Nanobody substitutions against a bacterial MerR family transcriptional regulator

The surface this nanobody covers on its target, a bacterial MerR family transcriptional regulator, centres on a glutamate-rich helix, the loop after it and the start of the next helix. All structures and outcomes here are computed, and none is measured by experiment.

Target sequence: MRGKRFLLARIREEEERQLALGELARLAETTEAMVREYCEMGLLGEEVREIGPDIRFDEGALFLVRRIEQLRIEYGVSASGAGLVLDLAARVEELEQEIRSLREALGR

Starting nanobody: EVQLVESGGGLVQAGESLRLSCAASGSLFGVRSMGWYRQPPGKQREGVAAILSSGVKLYAESVKGRFAISKANAKNTVYLQMNSLRPEDTAVYYCKVTIGVRDYWGQGTQVTVSS

Modelled complex:
């Protein structure tokens, strides 16, 4: 069951659902005002302004908004604080991947 | 310094597909986003699609369901798959890479869609 579910998700990747802002907010169980605030703060990328007001988001944006909401609600951080935590977490993951790659090159 | 090499443009008929590629090289540490912009004849440049370092993908409403952005991390290459092309998609397409607060632009590749 799990493998079949992941396969279907991979098959749909090139035709991935593209969400309007209201749909994103609804699926993330938050408000359009909150998602708009995240966009204005650059948490969903500064490219939002460059693409325009009727921008569409992929499902990756949904996961990101849910993570921001989780950090705000469960840990009491501000929206900007949540952004910083997520940036740092992404950097740690990148460095861990680099470490694994170097270890493989060294035979460890 | 950052260098961007775009390819994949050309002349196609309405309804056909093209795939644009943008290979980035140079000092790529700290890339925040990679994306595609286009300038139709006689109009201002407009954003088409972007992929953020977080993996989030953004699209203009005008290309919804027809275009898909993707990234090959091992090659530092971003792609734009353009399906169901229309004459309105005719433009010079530019790749942009953002590192920190700086934007780097490709030279542009022409896409022409005939009816």
């Amino acid at each position: 069951m799990r493998g079949k579910r992941f396969l279907l998700a991979r098959i749909r990747e090139e035709e991935e659902r593209q969400l309007a802002l209201g749909e994103l907010a609804r699926l993330a169980e938050t408000t359009e005002a909150m998602v708009r605030e995240y966009c204005e703060m650059g948490l969903l990328g500064e490219e939002v302004r460059e693409i325009g007001p009727d921008i569409r988001f992929d499902e990756g944006a949904l996961f990101l908004v849910r993570r921001i909401e989780q950090l705000r609600i469960e840990y009491g951080v501000s929206a900007s604080g949540a952004g910083l935590v997520l940036d740092l977490a992404a950097r740690v993951e990148e460095l861990e991947q680099e470490i694994r790659s170097l270890r493989e090159a060294l035979g460890r | 310094e950052v260098q961007l090499v775009e390819s994949g443009g050309g002349l196609v008929q309405a309804g056909e597909s093209l795939r644009l590629s943008c290979a980035a090289s140079g000092s790529l540490f700290g890339v925040r986003s990679m994306g595609w912009y286009r300038q139709p004849p006689g109009k201002q440049r407009e954003g088409v699609a972007a992929i953020l370092s977080s993996g989030v993908k953004l699209y203009a409403e005008s290309v919804k369901g027809r275009f898909a952005i993707s990234k090959a991390n091992a090659k530092n290459t971003v792609y734009l798959q353009m399906n169901s092309l229309r004459p309105e998609d005719t433009a010079v397409y530019y790749c942009k890479v953002t590192i920190g607060v700086r934007d780097y632009w490709g030279q542009g590749t022409q896409v022409t869609v005939s009816s």

Numbering is sequential along each chain and follows no antibody scheme. In the starting model, the binder's CDR2 runs alongside the target loop from Asp54 to Asp58, while side chains from the CDRs and framework meet target Glu47 and Glu50. Each mutant is made from the best design so far, called the parent, and compared with it.

The first mutant is Y59F, and the verdict is a predicted improvement in binding. In CDR2, binder Phe59 rests against target Gln18 and shares a backbone hydrogen bond with target Arg56, just as the tyrosine does. The hydroxyl appears dispensable, though the contacts do not explain why removing it helps. Y59F is carried forward.

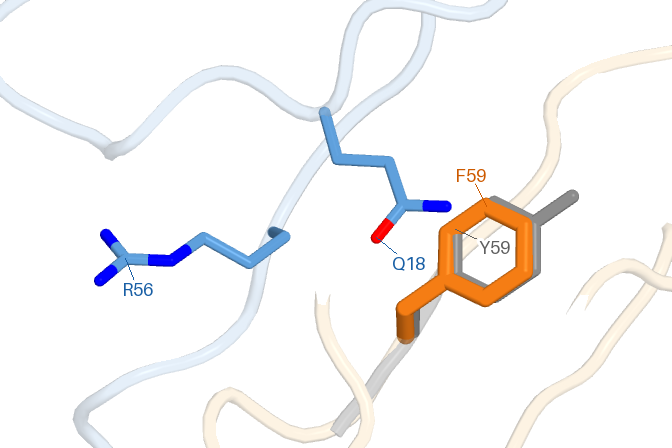
Y59F beside target Gln18 and Arg56, with the old side chain in gray, the new one in orange and target residues in blue. Each close-up shows one of several predicted models, with close polar atoms joined by dashes; some don't hold up in repeat predictions, and the text doesn't count them.

Swapped into the parent, S33T/L58N severely impairs predicted binding. In CDR1, Thr33 loses the serine's hydrogen bond to target Glu47. In CDR2, Leu58 lies against target Glu47, Val48, Ile55 and Phe57, whereas Asn58 meets Ile51 and Ile55 and hydrogen bonds to the Arg56 backbone, with the binder in a different pose. An amide probably suits this largely hydrophobic patch poorly, but either substitution could be responsible.

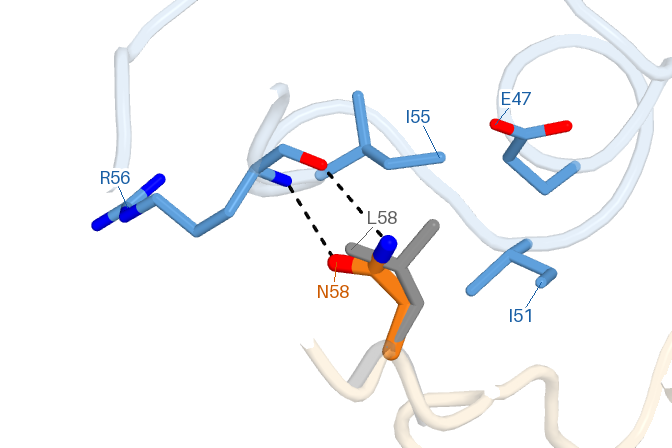
L58N with target Glu47, Ile51, Ile55 and Arg56, the parent superimposed on the new pose.

Modelled with the target, V56Y/F59N is seemingly a much weaker binder. The parent's CDR2 sets Val56 against target Ala61 and Leu64, and Phe59 against target Gln18. The mutant cannot be placed reliably, so its contacts are unknown. Crowding at position 56 and loss of the ring at 59 are both plausible causes.

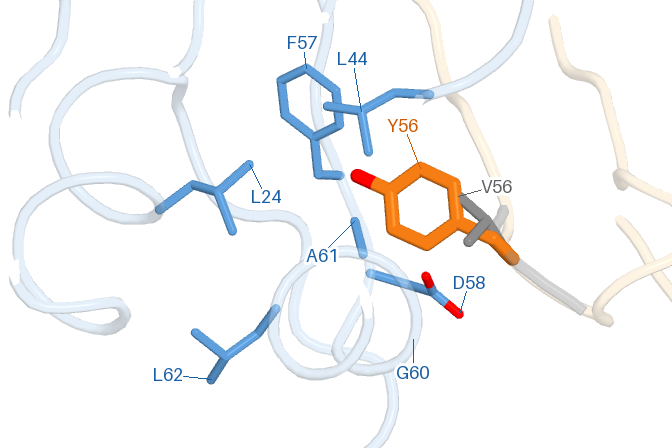
V56Y overlaid on the parent's pose, near target Leu44, Phe57, Asp58, Gly60 and Ala61.

According to the model, R32E likely diminishes binding. Arg32 in CDR1 only grazes target Glu46, and Glu32 makes no lasting contact. Binder Glu61 also stops packing against target Arg56. Reversing the charge near an acidic helix may turn a weak attraction into repulsion, and the parent keeps its arginine.

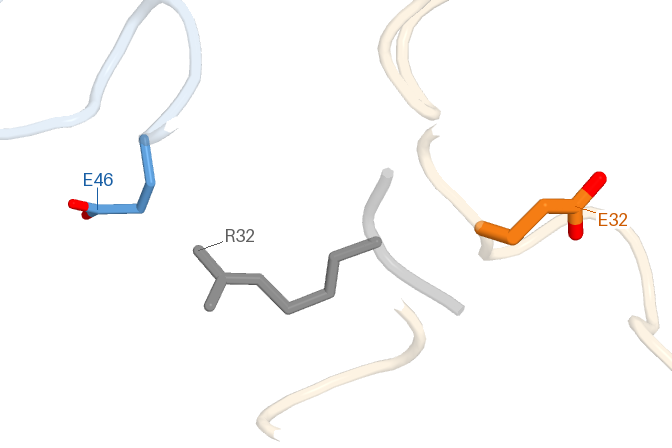
R32E beside target Glu46.

With T98R, predicted binding goes up. Thr98 in CDR3 hardly reaches target Glu47, but Arg98 forms salt bridges with target Glu46, Glu47 and Glu50. Binder Arg32 also gains a salt bridge to Glu46, and binder Ser33 packs against Glu47. A long, positively charged side chain appears well matched to this cluster of carboxylates. T98R joins Y59F in the parent.

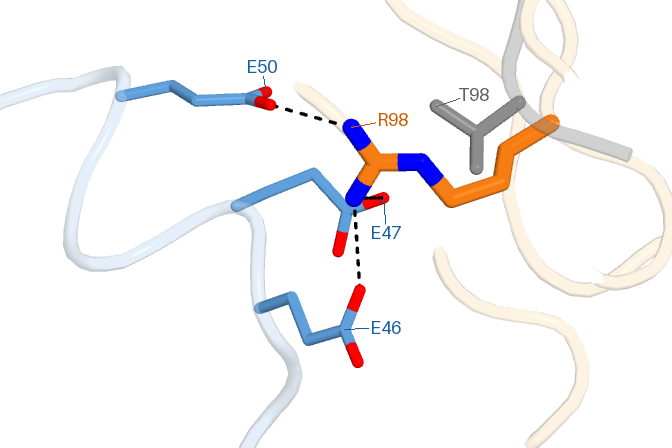
T98R with target Glu46, Glu47 and Glu50.

For S33Y, the computed verdict is a greatly impaired binder. Binder Ser33 hydrogen bonds to target Glu47, while the tyrosine keeps the packing there and bonds to target Glu50 instead. Binder Ala50 loses contact with Glu47, and binder Asp103 no longer sits near Glu50. The ring may be pushing this face of the nanobody off the helix.

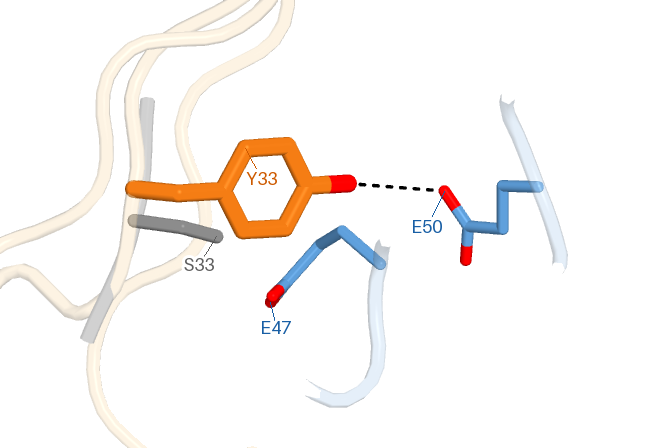
S33Y with target Glu47 and Glu50.

Introduced into the parent, V56I/K96Q impairs modelled binding. Binder Ile56 touches target Gly60, Ala61 and Leu64, as valine does. In CDR3, however, Gln96 gives up the lysine's salt bridge to target Glu50, and framework Tyr37 stops packing against that glutamate. The lost charge is the likelier cause, although the pair does not isolate it.

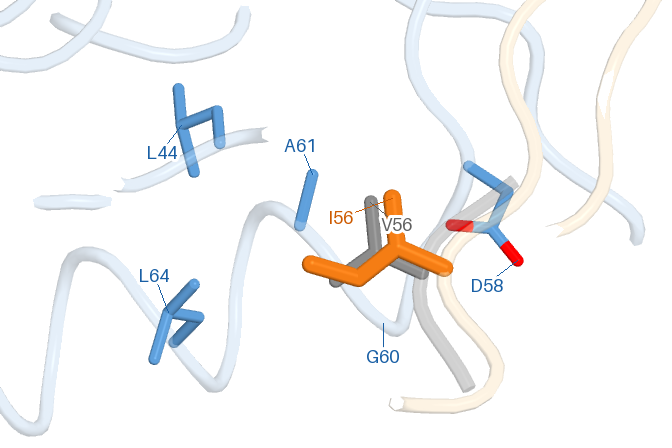
V56I among target Leu44, Asp58, Gly60, Ala61 and Leu64.

In the modelled complex, S33W/F59Q appears to bind far more weakly. In the parent, Ser33 bonds to target Glu47 and Phe59 lies against target Gln18, but no dependable arrangement emerges for the mutant. Tryptophan may be too large at position 33, as tyrosine seems to be, and glutamine removes the aromatic surface at 59.

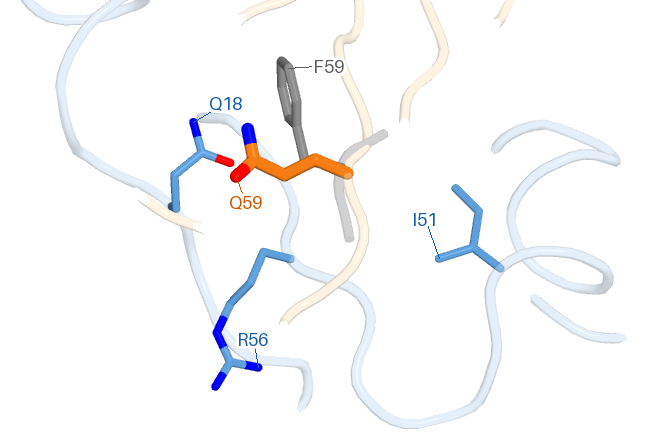
F59Q with target Gln18, Ile51 and Arg56.

The model suggests that G55K/K57Q likely weakens binding. Position 55 in CDR2 only brushes target Asp58 as either residue. Binder Gln57 preserves the hydrogen bonds and packing with Asp58 but lacks the salt bridge from Lys57 to target Glu16. The new lysine does not replace that bridge, which hints that the placement of a charge matters.

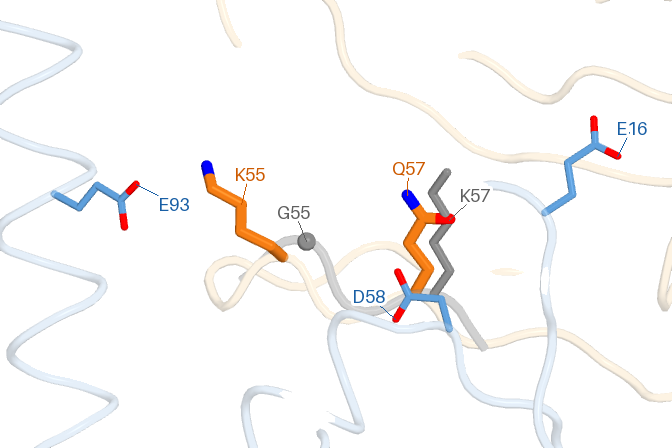
G55K/K57Q with target Glu16, Asp58 and Glu93.

With R98H, computed binding goes down. Binder His98 makes only glancing contact with target Glu46 and Glu47, and the arginine's salt bridges to these and Glu50 disappear. Histidine is shorter and mostly neutral, so, like the original threonine, it probably lacks the reach and charge this site favors.

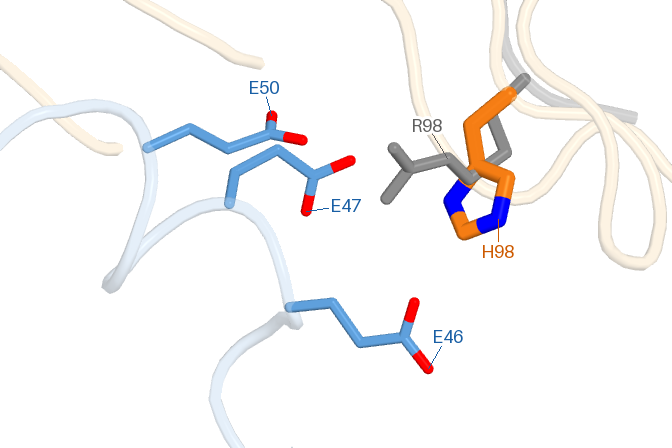
R98H with target Glu46, Glu47 and Glu50.

The verdict on F29Y/A50S is a binder predicted to be about equivalent. In CDR1, Phe29 leans on target Leu95, while Tyr29 just skims target Glu98. In CDR2, Ser50 packs against target Glu47 as alanine does. Both substitutions add only a hydroxyl, which may be why they are tolerated, and neither is kept.

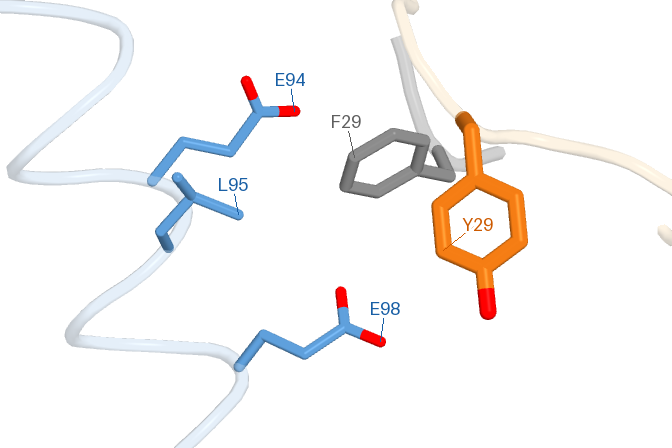
F29Y near target Glu94, Leu95 and Glu98.

Placed in the parent, K57Y reduces predicted binding. Binder Tyr57 retains the contacts with target Asp58 but loses the salt bridge to target Glu16. Packing shifts elsewhere, with both gains and losses, and binder Arg32 loses its bridge to target Glu46. Together with the Gln57 mutant, this suggests that the lysine's charge contributes beyond its backbone bonds.

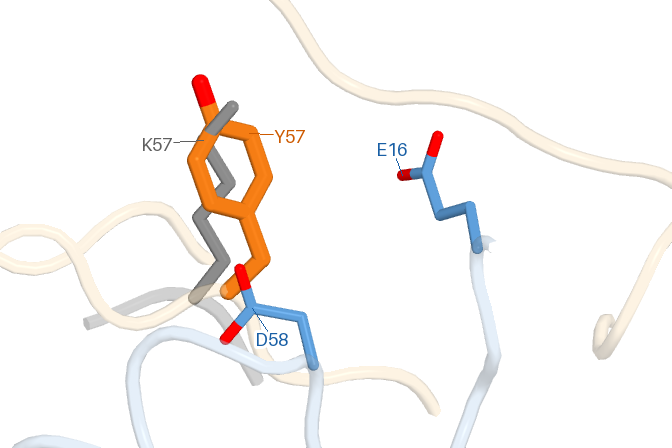
K57Y with target Glu16 and Asp58.

Modelled in the complex, G30N/K96H looks like a much weaker binder. Gly30 in CDR1 lightly touches target Arg91 and Glu94, and Asn30 has no stable partner. Binder His96 loses the salt bridge to target Glu50 and merely grazes Glu47. The missing bridge probably contributes, though replacing a flexible glycine could also disturb CDR1.

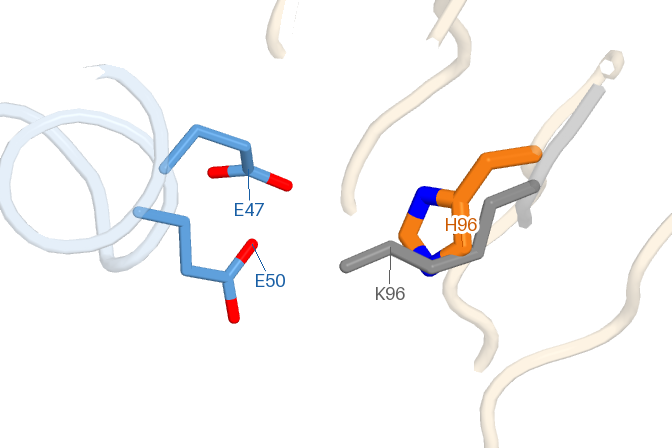
K96H with target Glu47 and Glu50.

Going by the model, K96N likely diminishes binding. Binder Asn96 makes no persistent contact, so the bridge to target Glu50 is gone, along with the packing of binder Tyr37 against it. This mutant isolates position 96 and supports the inference that losing lysine also hurts the glutamine and histidine mutants.

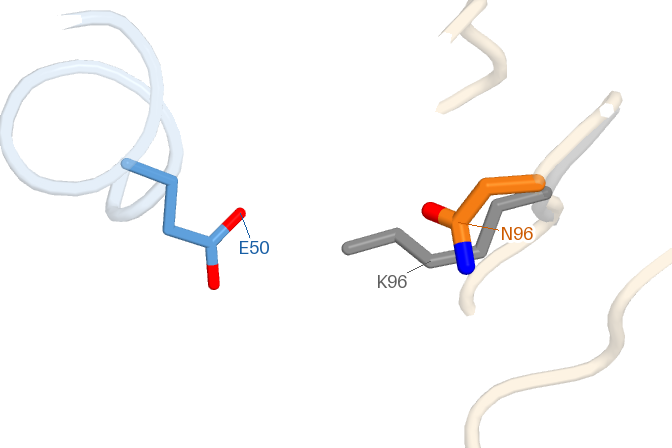
K96N beside target Glu50.

With V56Y/L58H, expected binding drops sharply. The parent's Val56 covers target Gly60, Ala61 and Leu64, and its Leu58 fills the patch around target Val48, Ile55 and Phe57. The mutant's position on the target is uncertain. Larger, more polar rings may fit these surfaces badly, but neither substitution is tested alone.

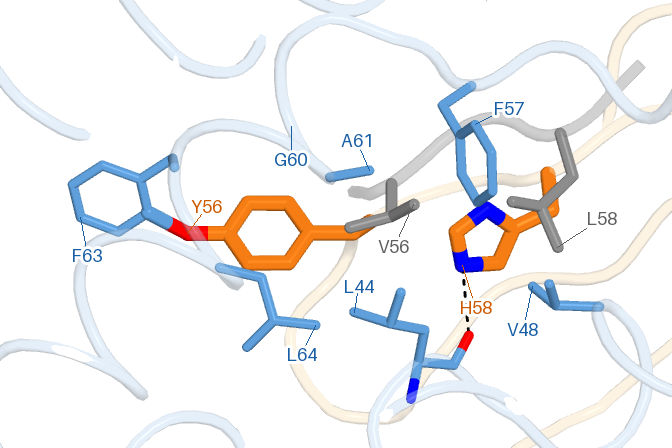
V56Y/L58H with target Leu44, Val48, Phe57, Gly60, Ala61, Phe63 and Leu64.

For V31Y, the modelled verdict is a roughly equivalent binder. This CDR1 position has only marginal contact with target Glu94, whether valine or tyrosine, and nearby packing is both gained and lost. It seems to lie at the rim of the interface, where there is room for a ring but little to engage. Val31 stays.

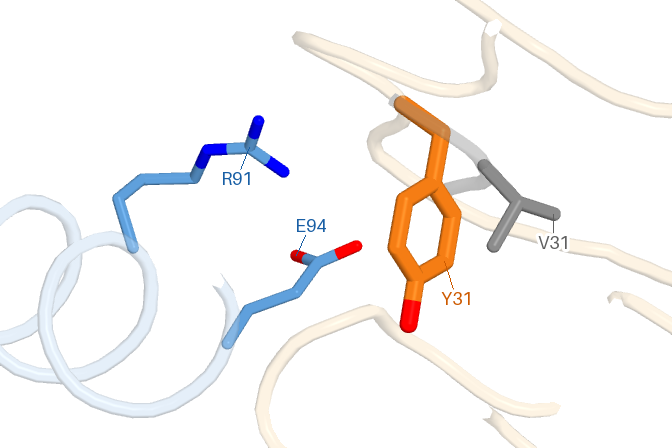
V31Y near target Arg91 and Glu94.

Swapped into the parent, L52V/S54N boosts predicted binding. In CDR2, Val52 keeps the leucine's contact with target Gly45, while Asn54 hydrogen bonds to the backbone of target Leu43, where serine has no regular partner. Binder Leu58 also picks up target Ile51, although binder Ser33 and Val56 lose some packing. The amide's extra reach may explain the gain, but the smaller valine could contribute too. Both are carried forward.

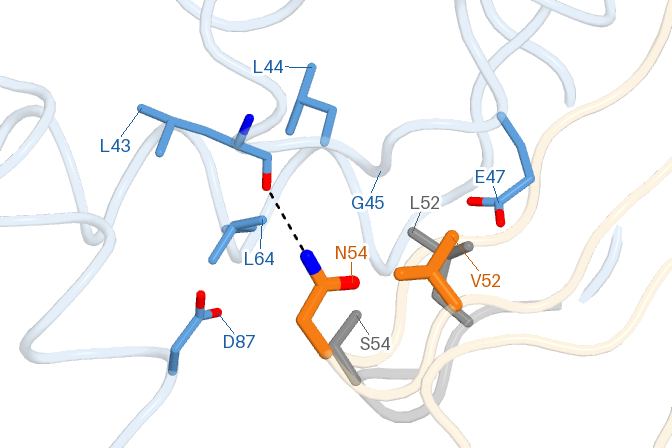
L52V/S54N with target Leu43, Leu44, Gly45, Glu47, Leu64 and Asp87.

Modelled with the target, S33A seems to bind about as well as the parent. Binder Ala33 trades the hydrogen bond to target Glu47 for packing against the same residue. Small size therefore appears to matter more here than the hydroxyl. The parent retains serine.

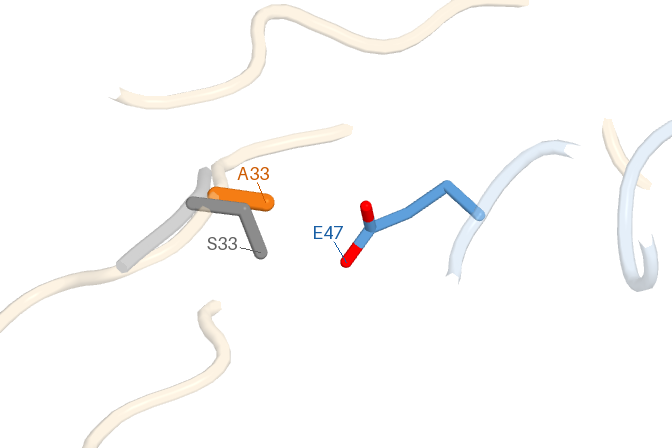
S33A beside target Glu47.

From what the model says, S33Y in the current parent likely diminishes binding greatly. Binder Tyr33 lies against target Glu47 without the serine's hydrogen bond, and binder Arg98 loses its salt bridge to that glutamate. Since alanine does without the hydrogen bond at no clear cost, bulk is the more probable problem.

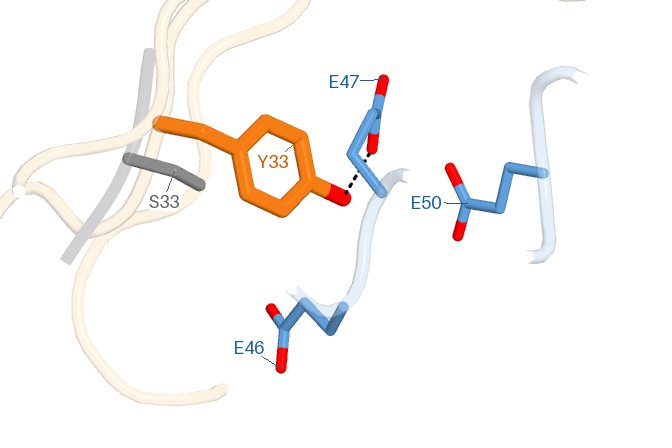
S33Y with target Glu46, Glu47 and Glu50.

The best design overall is L52V/S54N/Y59F/T98R. Its interface is modelled with confidence, and it is predicted to bind far better than the starting nanobody.

Final nanobody: EVQLVESGGGLVQAGESLRLSCAASGSLFGVRSMGWYRQPPGKQREGVAAIVSNGVKLFAESVKGRFAISKANAKNTVYLQMNSLRPEDTAVYYCKVRIGVRDYWGQGTQVTVSS

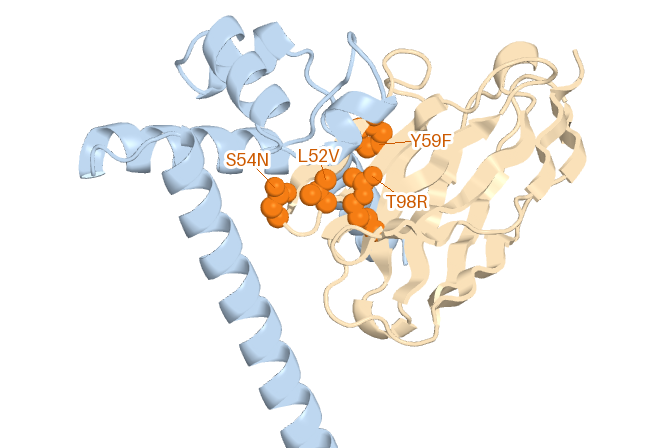
The whole final complex, with the target in pale blue, the binder in pale orange and side chains that differ from the start as orange spheres.

Against this target, the predictions favor long, positively charged side chains within reach of particular glutamates. Binder Lys96 pairs with target Glu50, binder Arg98 with Glu47 and Glu50, and binder Lys57 with Glu16. Binder position 33, facing target Glu47, does best with a small residue such as serine or alanine.

Along CDR2, the favored design keeps backbone hydrogen bonds from positions 57 and 59 to target Asp58 and Arg56. It has aliphatic side chains at 56 and 58 for the target's hydrophobic patches, phenylalanine at 59, and Val52 together with an Asn54 that reaches the target backbone. Binder positions 29 and 31 appear more forgiving. The predictions argue against removing the positive charge at 57, 96 or 98, placing an acid at 32 or putting a large ring at 33. On the evidence of paired substitutions only, they also disfavor tyrosine at 56 and polar residues in place of Leu58 or Phe59.